Changes to a minibinder against a DUF1214 domain-containing protein

The target was a DUF1214 domain-containing protein from Pseudomonadota, or possibly one domain of it. Its site consisted of strands bearing many nonpolar side chains, bordered by loops and helices with polar and charged groups.

Target sequence: MTDDPATQYLMALADNNGNLLEAGKLYKLDVPAQMPVKQFWALTVYDRATNAFIYSDSNRTTLSSYDLDSMKKNADGSVTLYVGPKAPEGLASNWIPTEGRRPLPAMRLYGPTEALNNKTFKLPDFQLA

Starting binder, 63 residues: QNSWYYFREDEEMKKKLVKFLKENGVDTDGLDMERLMVVTLNYFVDQGGSIESILDLLAFILF

In silico complex, binder last:
Amino acid sequence: MTDDPATQYLMALADNNGNLLEAGKLYKLDVPAQMPVKQFWALTVYDRATNAFIYSDSNRTTLSSYDLDSMKKNADGSVTLYVGPKAPEGLASNWIPTEGRRPLPAMRLYGPTEALNNKTFKLPDFQLA
Amino acid sequence: QNSWYYFREDEEMKKKLVKFLKENGVDTDGLDMERLMVVTLNYFVDQGGSIESILDLLAFILF
């Protein structure tokens, strides 16, 4: 039997400047190579207007650590994820479309480690790309 | 700066969110904890809440 801690959920209303995440803007999130998870992480983006998923041609609502092999990775092993109406050139693999809707992103940390609980790890804020 | 709202799955907190939302006319039927948090955060934003005031309101409801 593993003693797995409960999944930690993080939700963002604002970017690194304290501004609400806006429709029509492109945001980026730097996901460190060493996330504080024993199992996996998953970023899902909700529509603030409907409180449901944002439907798009790709139907991508979530990117997770299970998708890392399909993503473009940074030199240090981290990945940059994008949330917005259009993917940056060459980065569709790292992008969750918003369709011009107001995003409410949720990061799920499955099997969170002590680094999360004792605050030695902090997930970076979203930034305008 | 850290602008993330943290929460975990918790049946007592779920009941408190459901009670609050129902008292304010918001339908919660069938929502899991994640969706309840989405609905609650958006409710506070629609009521004109600031990022800081939303943290205080969540603490008041849940604790």
């Amino acid at each position: 039997m593993t003693d797995d801690p409960a999944t930690q959920y993080l939700m963002a209303l604002a970017d690194n400047n304290g501004n609400l995440l806006e429709a029509g803007k492109l945001y980026k999130l730097d996901v460190p190579a060493q996330m504080p998870v024993k199992q996996f992480w998953a970023l899902t983006v909700y529509d603030r207007a409907t409180n449901a998923f944002i439907y798009s041609d790709s139907n991508r609502t979530t990117l997770s650590s299970y998708d890392l092999d399909s993503m473009k990775k940074n030199a240090d092993g981290s990945v940059t994820l994008y949330v917005g109406p259009k993917a940056p050139e060459g980065l569709a693999s790292n992008w969750i479309p918003t369709e011009g809707r107001r995003p409410l992103p949720a990061m799920r940390l499955y099997g969170p480690t002590e680094a999360l609980n004792n605050k030695t790890f902090k997930l970076p804020d979203f930034q305008l790309a | 700066q850290n602008s993330w709202y943290y929460f975990r799955e918790d049946e007592e907190m779920k009941k408190k969110l459901v009670k609050f939302l129902k008292e304010n006319g918001v339908d919660t039927d069938g929502l899991d904890m994640e969706r309840l948090m989405v609905v609650t955060l958006n409710y506070f934003v629609d009521q004109g809440g600031s990022i800081e005031s939303i943290l205080d309101l969540l603490a008041f409801i849940l604790f």

At the start, the binder's short strand paired with target Y9 and M11, W4 sat among nonpolar target side chains, and the binder's second helix lay across target M11, L13, Y46 and R48. Every structure and outcome here was computed, and none rests on a binding measurement. Each candidate was made from, and compared with, the incumbent, meaning the best design up to that point. Changes were always in the binder, and target residues are marked as such.

1. S3->H in the opening loop and E34->I in the second helix lowered predicted affinity. H3 reached further along the target loop than serine had, touching target N16 and G18. Isoleucine, however, could not keep the glutamate's hydrogen bond to target Y46 or its salt bridge with target R108. That loss may have outweighed the new contacts, though the two changes were not separated.

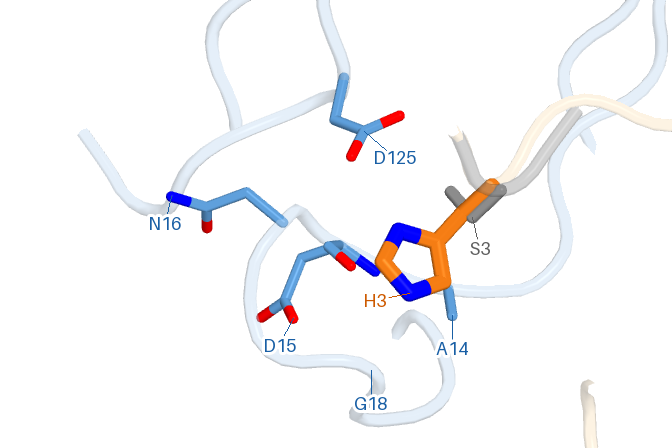
S3->H beside target A14, D15, N16, G18 and D125, with the old side chain gray, the new one orange and target residues blue. Throughout, dashed lines are the polar contacts of just the one model drawn; the text goes by what most predictions agree on, which may be fewer bonds.

2. Pairing S3->H with M37->F in the second helix gave lower predicted affinity. H3 made the same contacts as in candidate 1, and phenylalanine lay against target M11 as methionine had. Elsewhere, N42 lost its hydrogen bond to the side chain of target R48. These small differences do not clearly explain the decline.

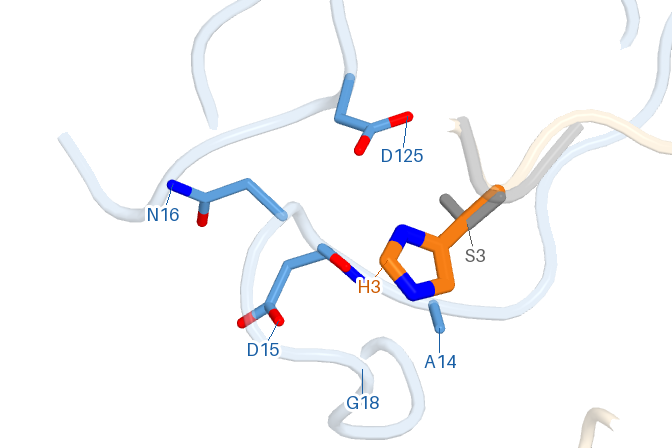
S3->H with target A14, D15, N16, G18 and D125.

3. With W4->Y in the opening loop and N42->Y in the second helix, predicted affinity was much lower. W4 had nestled among target L10, M11, A12, L29, M107, L123 and F126, while N42 had hydrogen-bonded to target R48. The candidate could not be placed reliably on the target. A smaller, more polar ring might fill the tryptophan's pocket poorly, but either change could have been responsible.

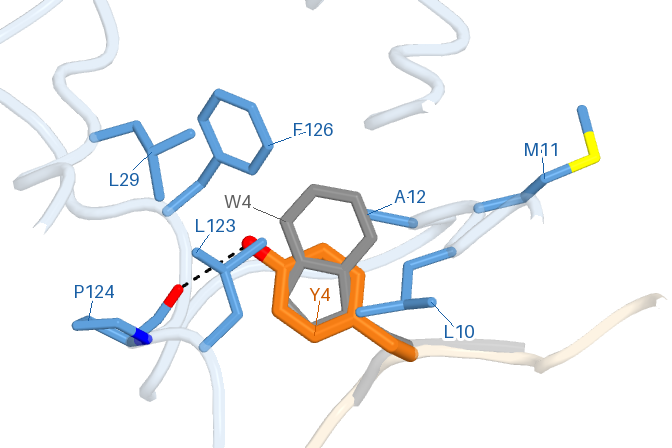
W4->Y among target L10, M11, A12, L29, L123, P124 and F126.

4. The combination of S3->H, R8->G, V45->E and I51->Y lowered predicted affinity sharply. R8, just past the strand, had hydrogen-bonded to target Q8 and N117. V45 in the second helix and I51 in the third had both rested against target L13. No trustworthy binding arrangement emerged, so the four effects could not be untangled.

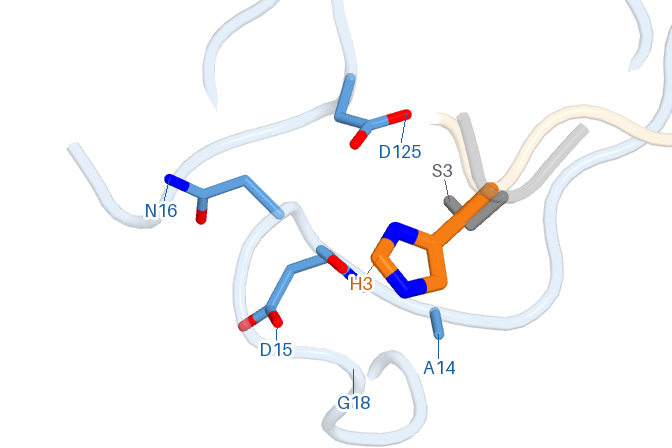
S3->H near target A14, D15, N16, G18 and D125.

5. F7->D in the strand and R8->H just after it left predicted affinity far lower. F7 had paired its backbone with target Y9 and laid its ring against target Y9 and M11, while R8 had supplied hydrogen bonds. The new contacts were too uncertain to read, but a short, charged aspartate was plausibly a poor cover for that largely nonpolar surface.

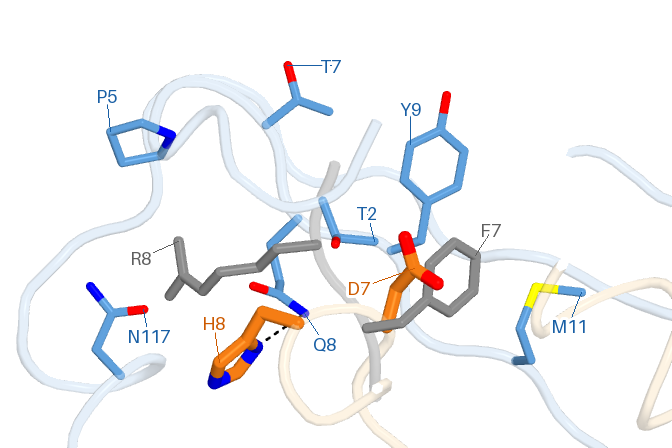
F7->D and R8->H with target T7, Q8, Y9, M11 and N117.

6. For E9->V in the loop after the strand and E34->P, predicted affinity was lower. V9 gained a backbone hydrogen bond to target T7, which glutamate had only grazed. P34 bonded to target Y46 through its backbone but gave up the salt bridge with target R108. As in candidate 1, the missing charge may have mattered, and proline can also distort a helix.

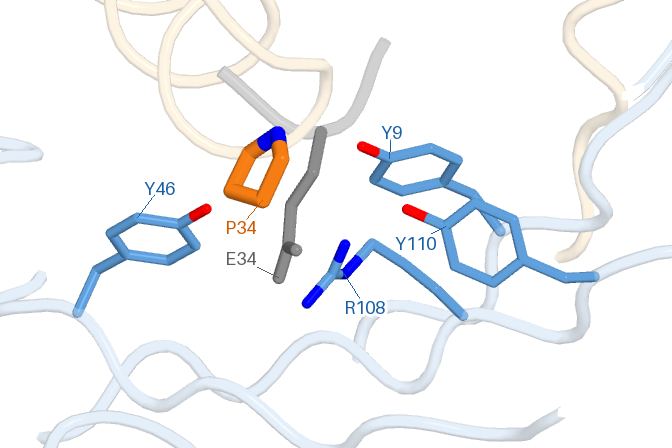
E34->P near target Y9, Y46, R108 and Y110, with the old binder laid onto the new pose.

7. S3->H, Y6->Q, R8->G and I51->Y together raised predicted affinity, and this candidate became the incumbent. H3 added contacts with target N16 and G18 and a hydrogen bond to the backbone of target D15. In the strand, Q6 hydrogen-bonded to target Q8 and K119, whereas tyrosine had only made packing contacts. G8 gave up the arginine's bonds, and Y51 kept contact with target L13 and A14. Candidate 4 had shared three of these changes, so the contrast pointed to gaining Q6, keeping V45, or both.

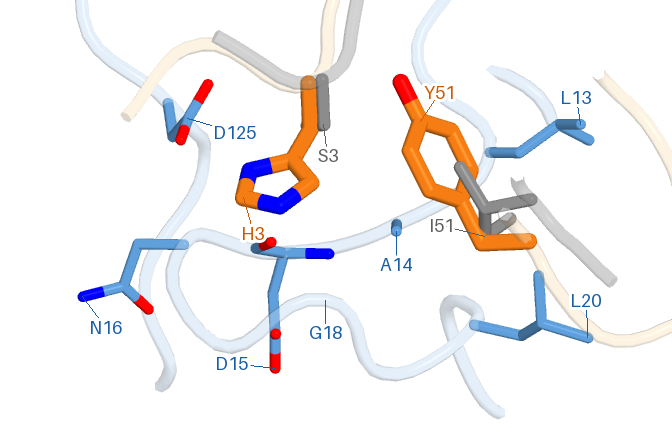
S3->H and I51->Y with target L13, A14, D15, N16, L20 and D125.

8. Y5->F in the strand, together with V45->E, made predicted affinity much lower. F5 preserved the backbone pairing with target M11. E45 replaced the valine's packing against target R48 with salt bridges to target R48 and R102, while V38 lost contact with target Y46 and L41 with target M11. The new charge pairs may have come at the expense of the helix's fit.

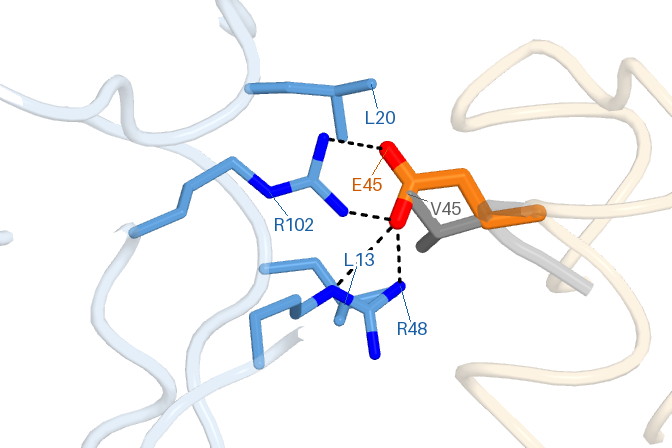
V45->E beside target L13, L20, R48 and R102.

9. Two changes in the second helix, M37->F and V38->I, resulted in lower predicted affinity. Both larger residues retained their predecessors' partners, including target M11, but Y51 lost contact with target L13 and A14. The added bulk may have shifted the helices without reaching any new surface.

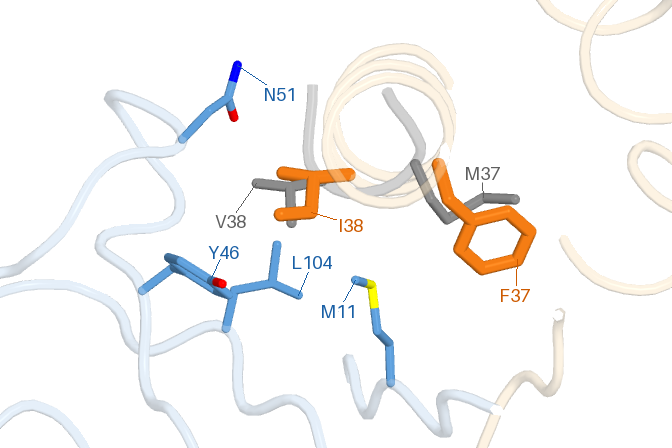
M37->F and V38->I with target M11, Y46, N51 and L104.

10. N2->Y alone, near the binder's amino terminus, left predicted affinity about the same and was not kept. A hydrogen bond to the backbone of target L123 gave way to packing against target K122, apparently an even trade.

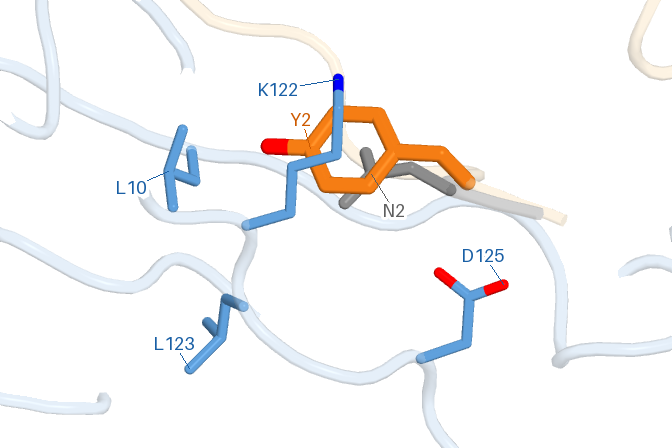
N2->Y near target L10, K122, L123 and D125.

11. With N42->Y as the only change, predicted affinity was higher, giving a new incumbent. Asparagine had hydrogen-bonded to target N51 and the backbone of target R48. Tyrosine reached the backbones of target Y46, R102 and L104 and lay against target D47, R48 and L104. A broad ring tipped with a hydroxyl probably suited this mix of packing surface and backbone polar groups. The result also made W4->Y the likelier cause of the drop in candidate 3.

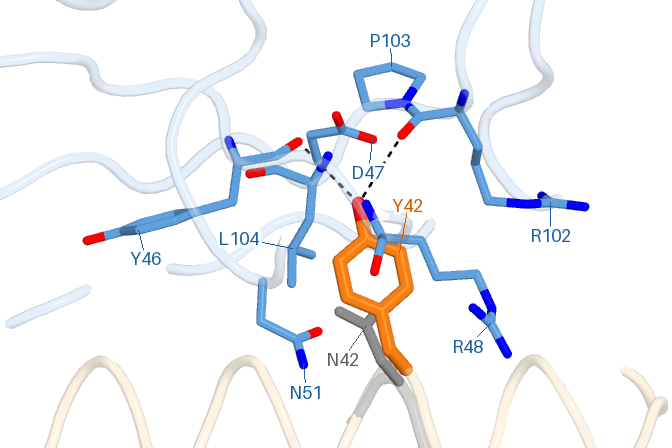
N42->Y among target Y46, D47, R48, N51, R102 and L104.

12. E9->Y, combined with R35->M, V38->W and D46->Q in the second helix, produced far lower predicted affinity. In the incumbent, E9 had hydrogen-bonded to target Y9, R35 and V38 had touched target Y46, and D46 had formed a salt bridge with target R48. The candidate's position on the target was uncertain. Crowding by tryptophan and loss of the salt bridge were both possible causes.

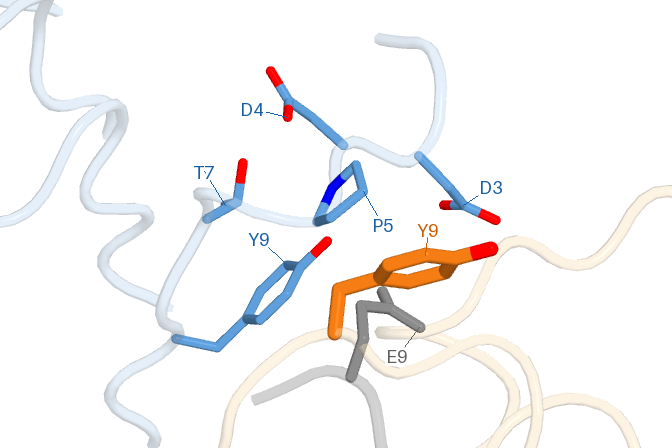
Binder E9->Y beside target D3, D4, P5, T7 and Y9.

13. After V38->I and V45->E, predicted affinity was much lower. I38 kept the valine's partners and added target N51, while E45 formed salt bridges with target R48 and R102. Both E34 and L41 lost contact with target M11. The change shared with candidates 4 and 8 made glutamate the main suspect.

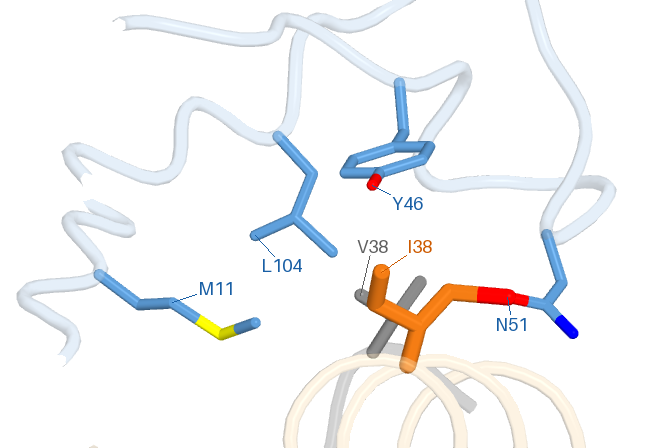
V38->I with target M11, Y46, N51 and L104.

14. V45->E by itself lowered predicted affinity greatly. Valine had rested against target R102, and glutamate paired with both target R48 and R102. Meanwhile Y42 lost its hydrogen bond to the backbone of target Y46, and E34 lost contact with target M11. This one change was thus enough for a large loss despite its salt bridges. Perhaps stripping water from a carboxylate, next to the already acidic D46, cost more than those bridges returned.

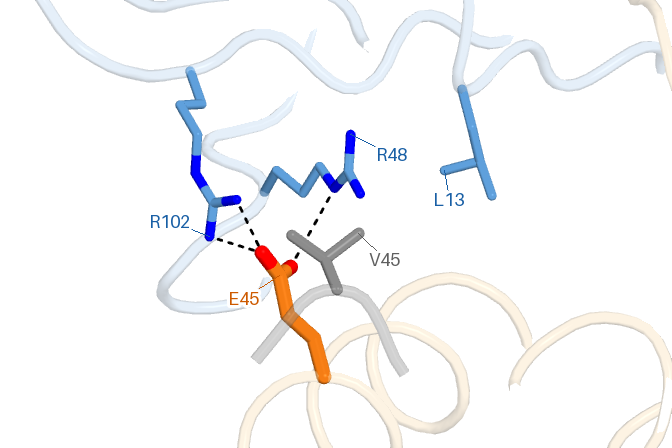
V45->E with target L13, R48 and R102.

15. At the amino terminus, Q1->S and N2->Y gave higher predicted affinity, and both were carried forward. Glutamine had only brushed target N16 and D125, whereas serine hydrogen-bonded to the backbone of the first and the side chain of the second. Y2 leaned on target K122, and W4 gained a hydrogen bond to the backbone of target L123. Since N2->Y had been neutral in an earlier incumbent, the gain probably came from serine or from the pair acting together.

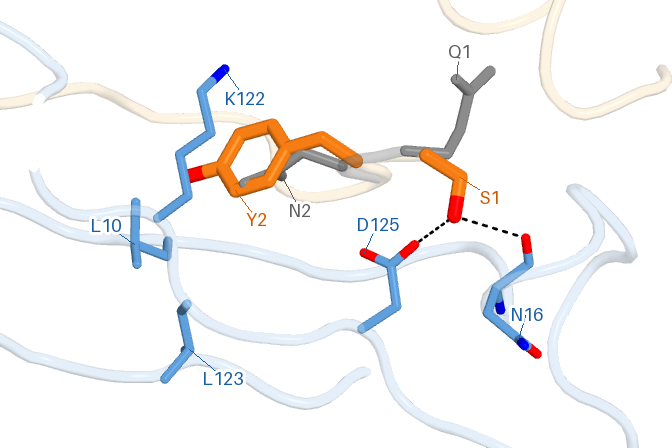
Q1->S and N2->Y near target N16, K122, L123 and D125.

16. L31->V in a loop and D46->N in the second helix brought predicted affinity far lower. L31 had made no lasting contact with the target, while D46 had paired with target R48, and no dependable complex was obtained for the candidate. As in candidate 12, removing that charge may have hurt, although a change at position 31 could also have disturbed the binder's own fold.

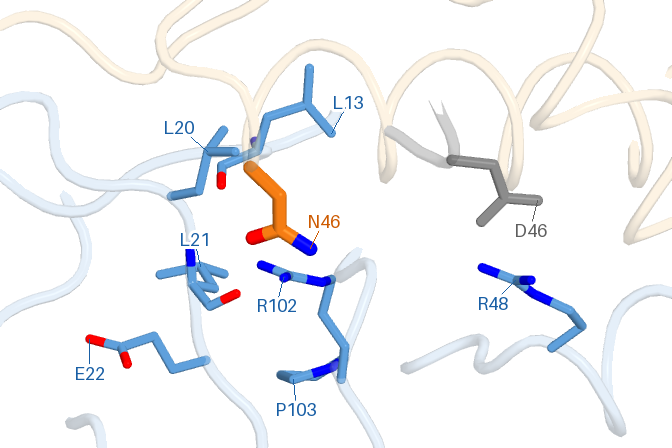
D46->N near target L13, L20, R48 and R102, with the candidate laid onto the earlier design's pose.

17. When Y5->F accompanied L41->A in the second helix, predicted affinity was much lower. F5 maintained the strand pairing. Alanine still touched target M11 and L13 but no longer reached target L104, and neighbouring Y42 lost contacts with target Y46 and D47. The short side chain may have left a gap in the nonpolar interface, though the missing hydroxyl at position 5 could also have contributed.

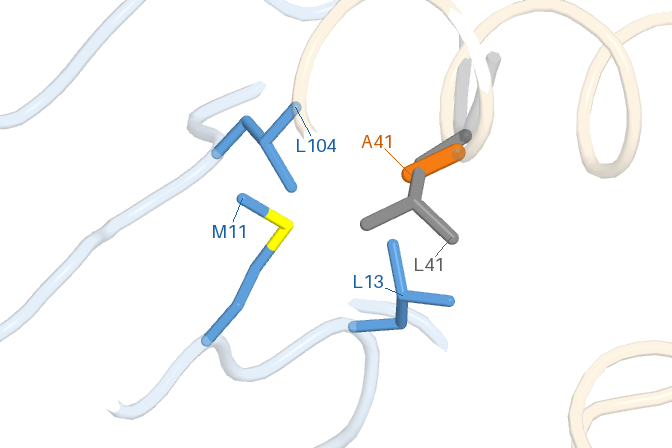
L41->A with target M11, L13 and L104.

18. The pair E9->Q and L41->F lowered predicted affinity by a large margin. Both residues kept their partners: target P5 and Y9 for glutamine, and target M11, L13 and L104 for phenylalanine. Elsewhere, hydrogen bonds from S1 to target D125 and from Y42 to target Y46 disappeared. A rigid ring might have displaced the helix, but the contacts hardly account for so large a drop.

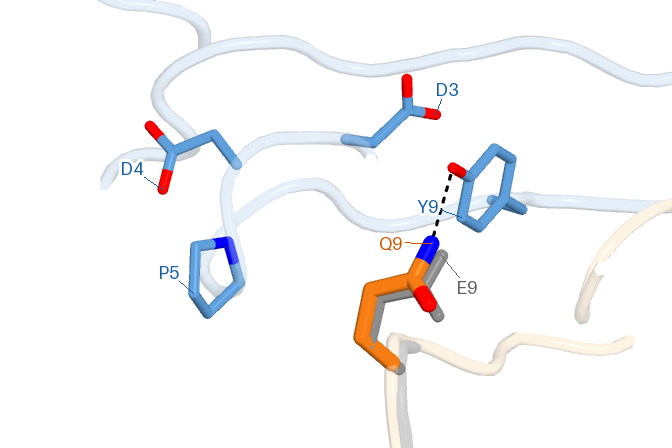
E9->Q beside target D3, D4, P5 and Y9.

19. Y5->F and V45->E, applied to the current incumbent, yielded far lower predicted affinity. F5 still paired with target M11, and E45 again exchanged the valine's packing for salt bridges with target R48 and R102, while S1 lost its bond to target D125. Given candidate 14, glutamate probably sufficed to explain the result, leaving the effect of Y5->F unresolved.

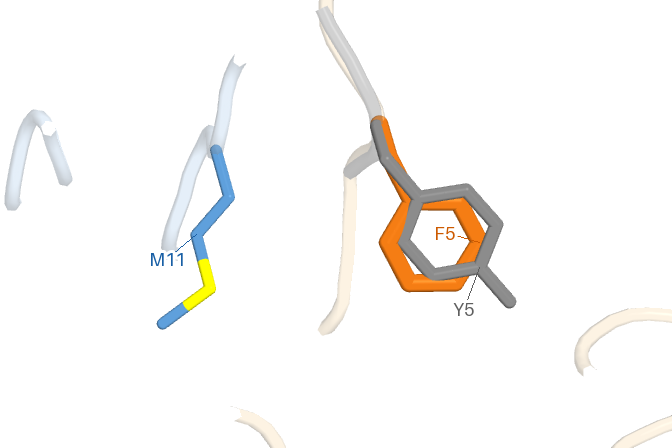
Y5->F with target M11.

The best design overall was candidate 15, with much higher predicted affinity than the start and a confidently modelled interface. It carried Q1->S, N2->Y, S3->H, Y6->Q, R8->G, N42->Y and I51->Y.

Final sequence: SYHWYQFGEDEEMKKKLVKFLKENGVDTDGLDMERLMVVTLYYFVDQGGSYESILDLLAFILF

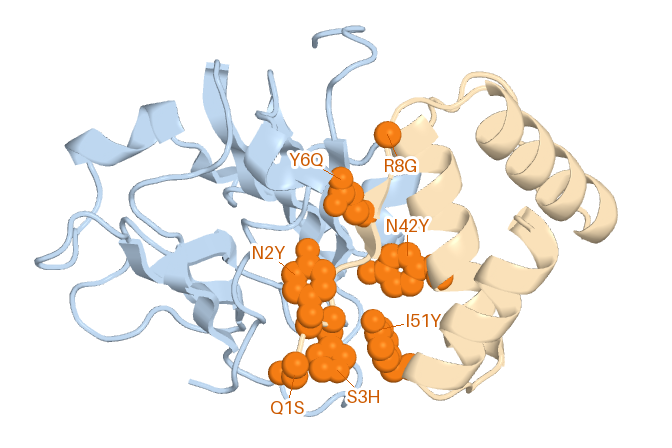
The whole final complex, with the target pale blue, the binder pale orange and side chains that differ from the start as orange spheres.

The predictions favored a binder that held this target with both an extended segment and a helix. In the extended segment, the large ring of W4 filled a nonpolar pocket, positions 5 and 7 paired with the target strand, and F7 covered target Y9 and M11. Hydrogen-bonding side chains at positions 1, 3 and 6 (serine, histidine and glutamine) accompanied gains, although each arrived with other changes.

On the second helix, the clearest predicted preferences were tyrosine over asparagine at position 42, where it both packed and bonded to target backbone, and valine over glutamate at 45. The favored design also kept medium-sized nonpolar residues at 37, 38 and 41 over target M11, and acidic residues at 34 and 46 opposite target R108 and R48. The predictions argued most firmly against glutamate at 45, however inviting the nearby target arginines looked. On the weaker evidence of combined changes, they also disfavored shrinking W4, putting a charge at 7, removing the acids at 34 or 46, enlarging 37 or 38, and making L41 either much smaller or aromatic.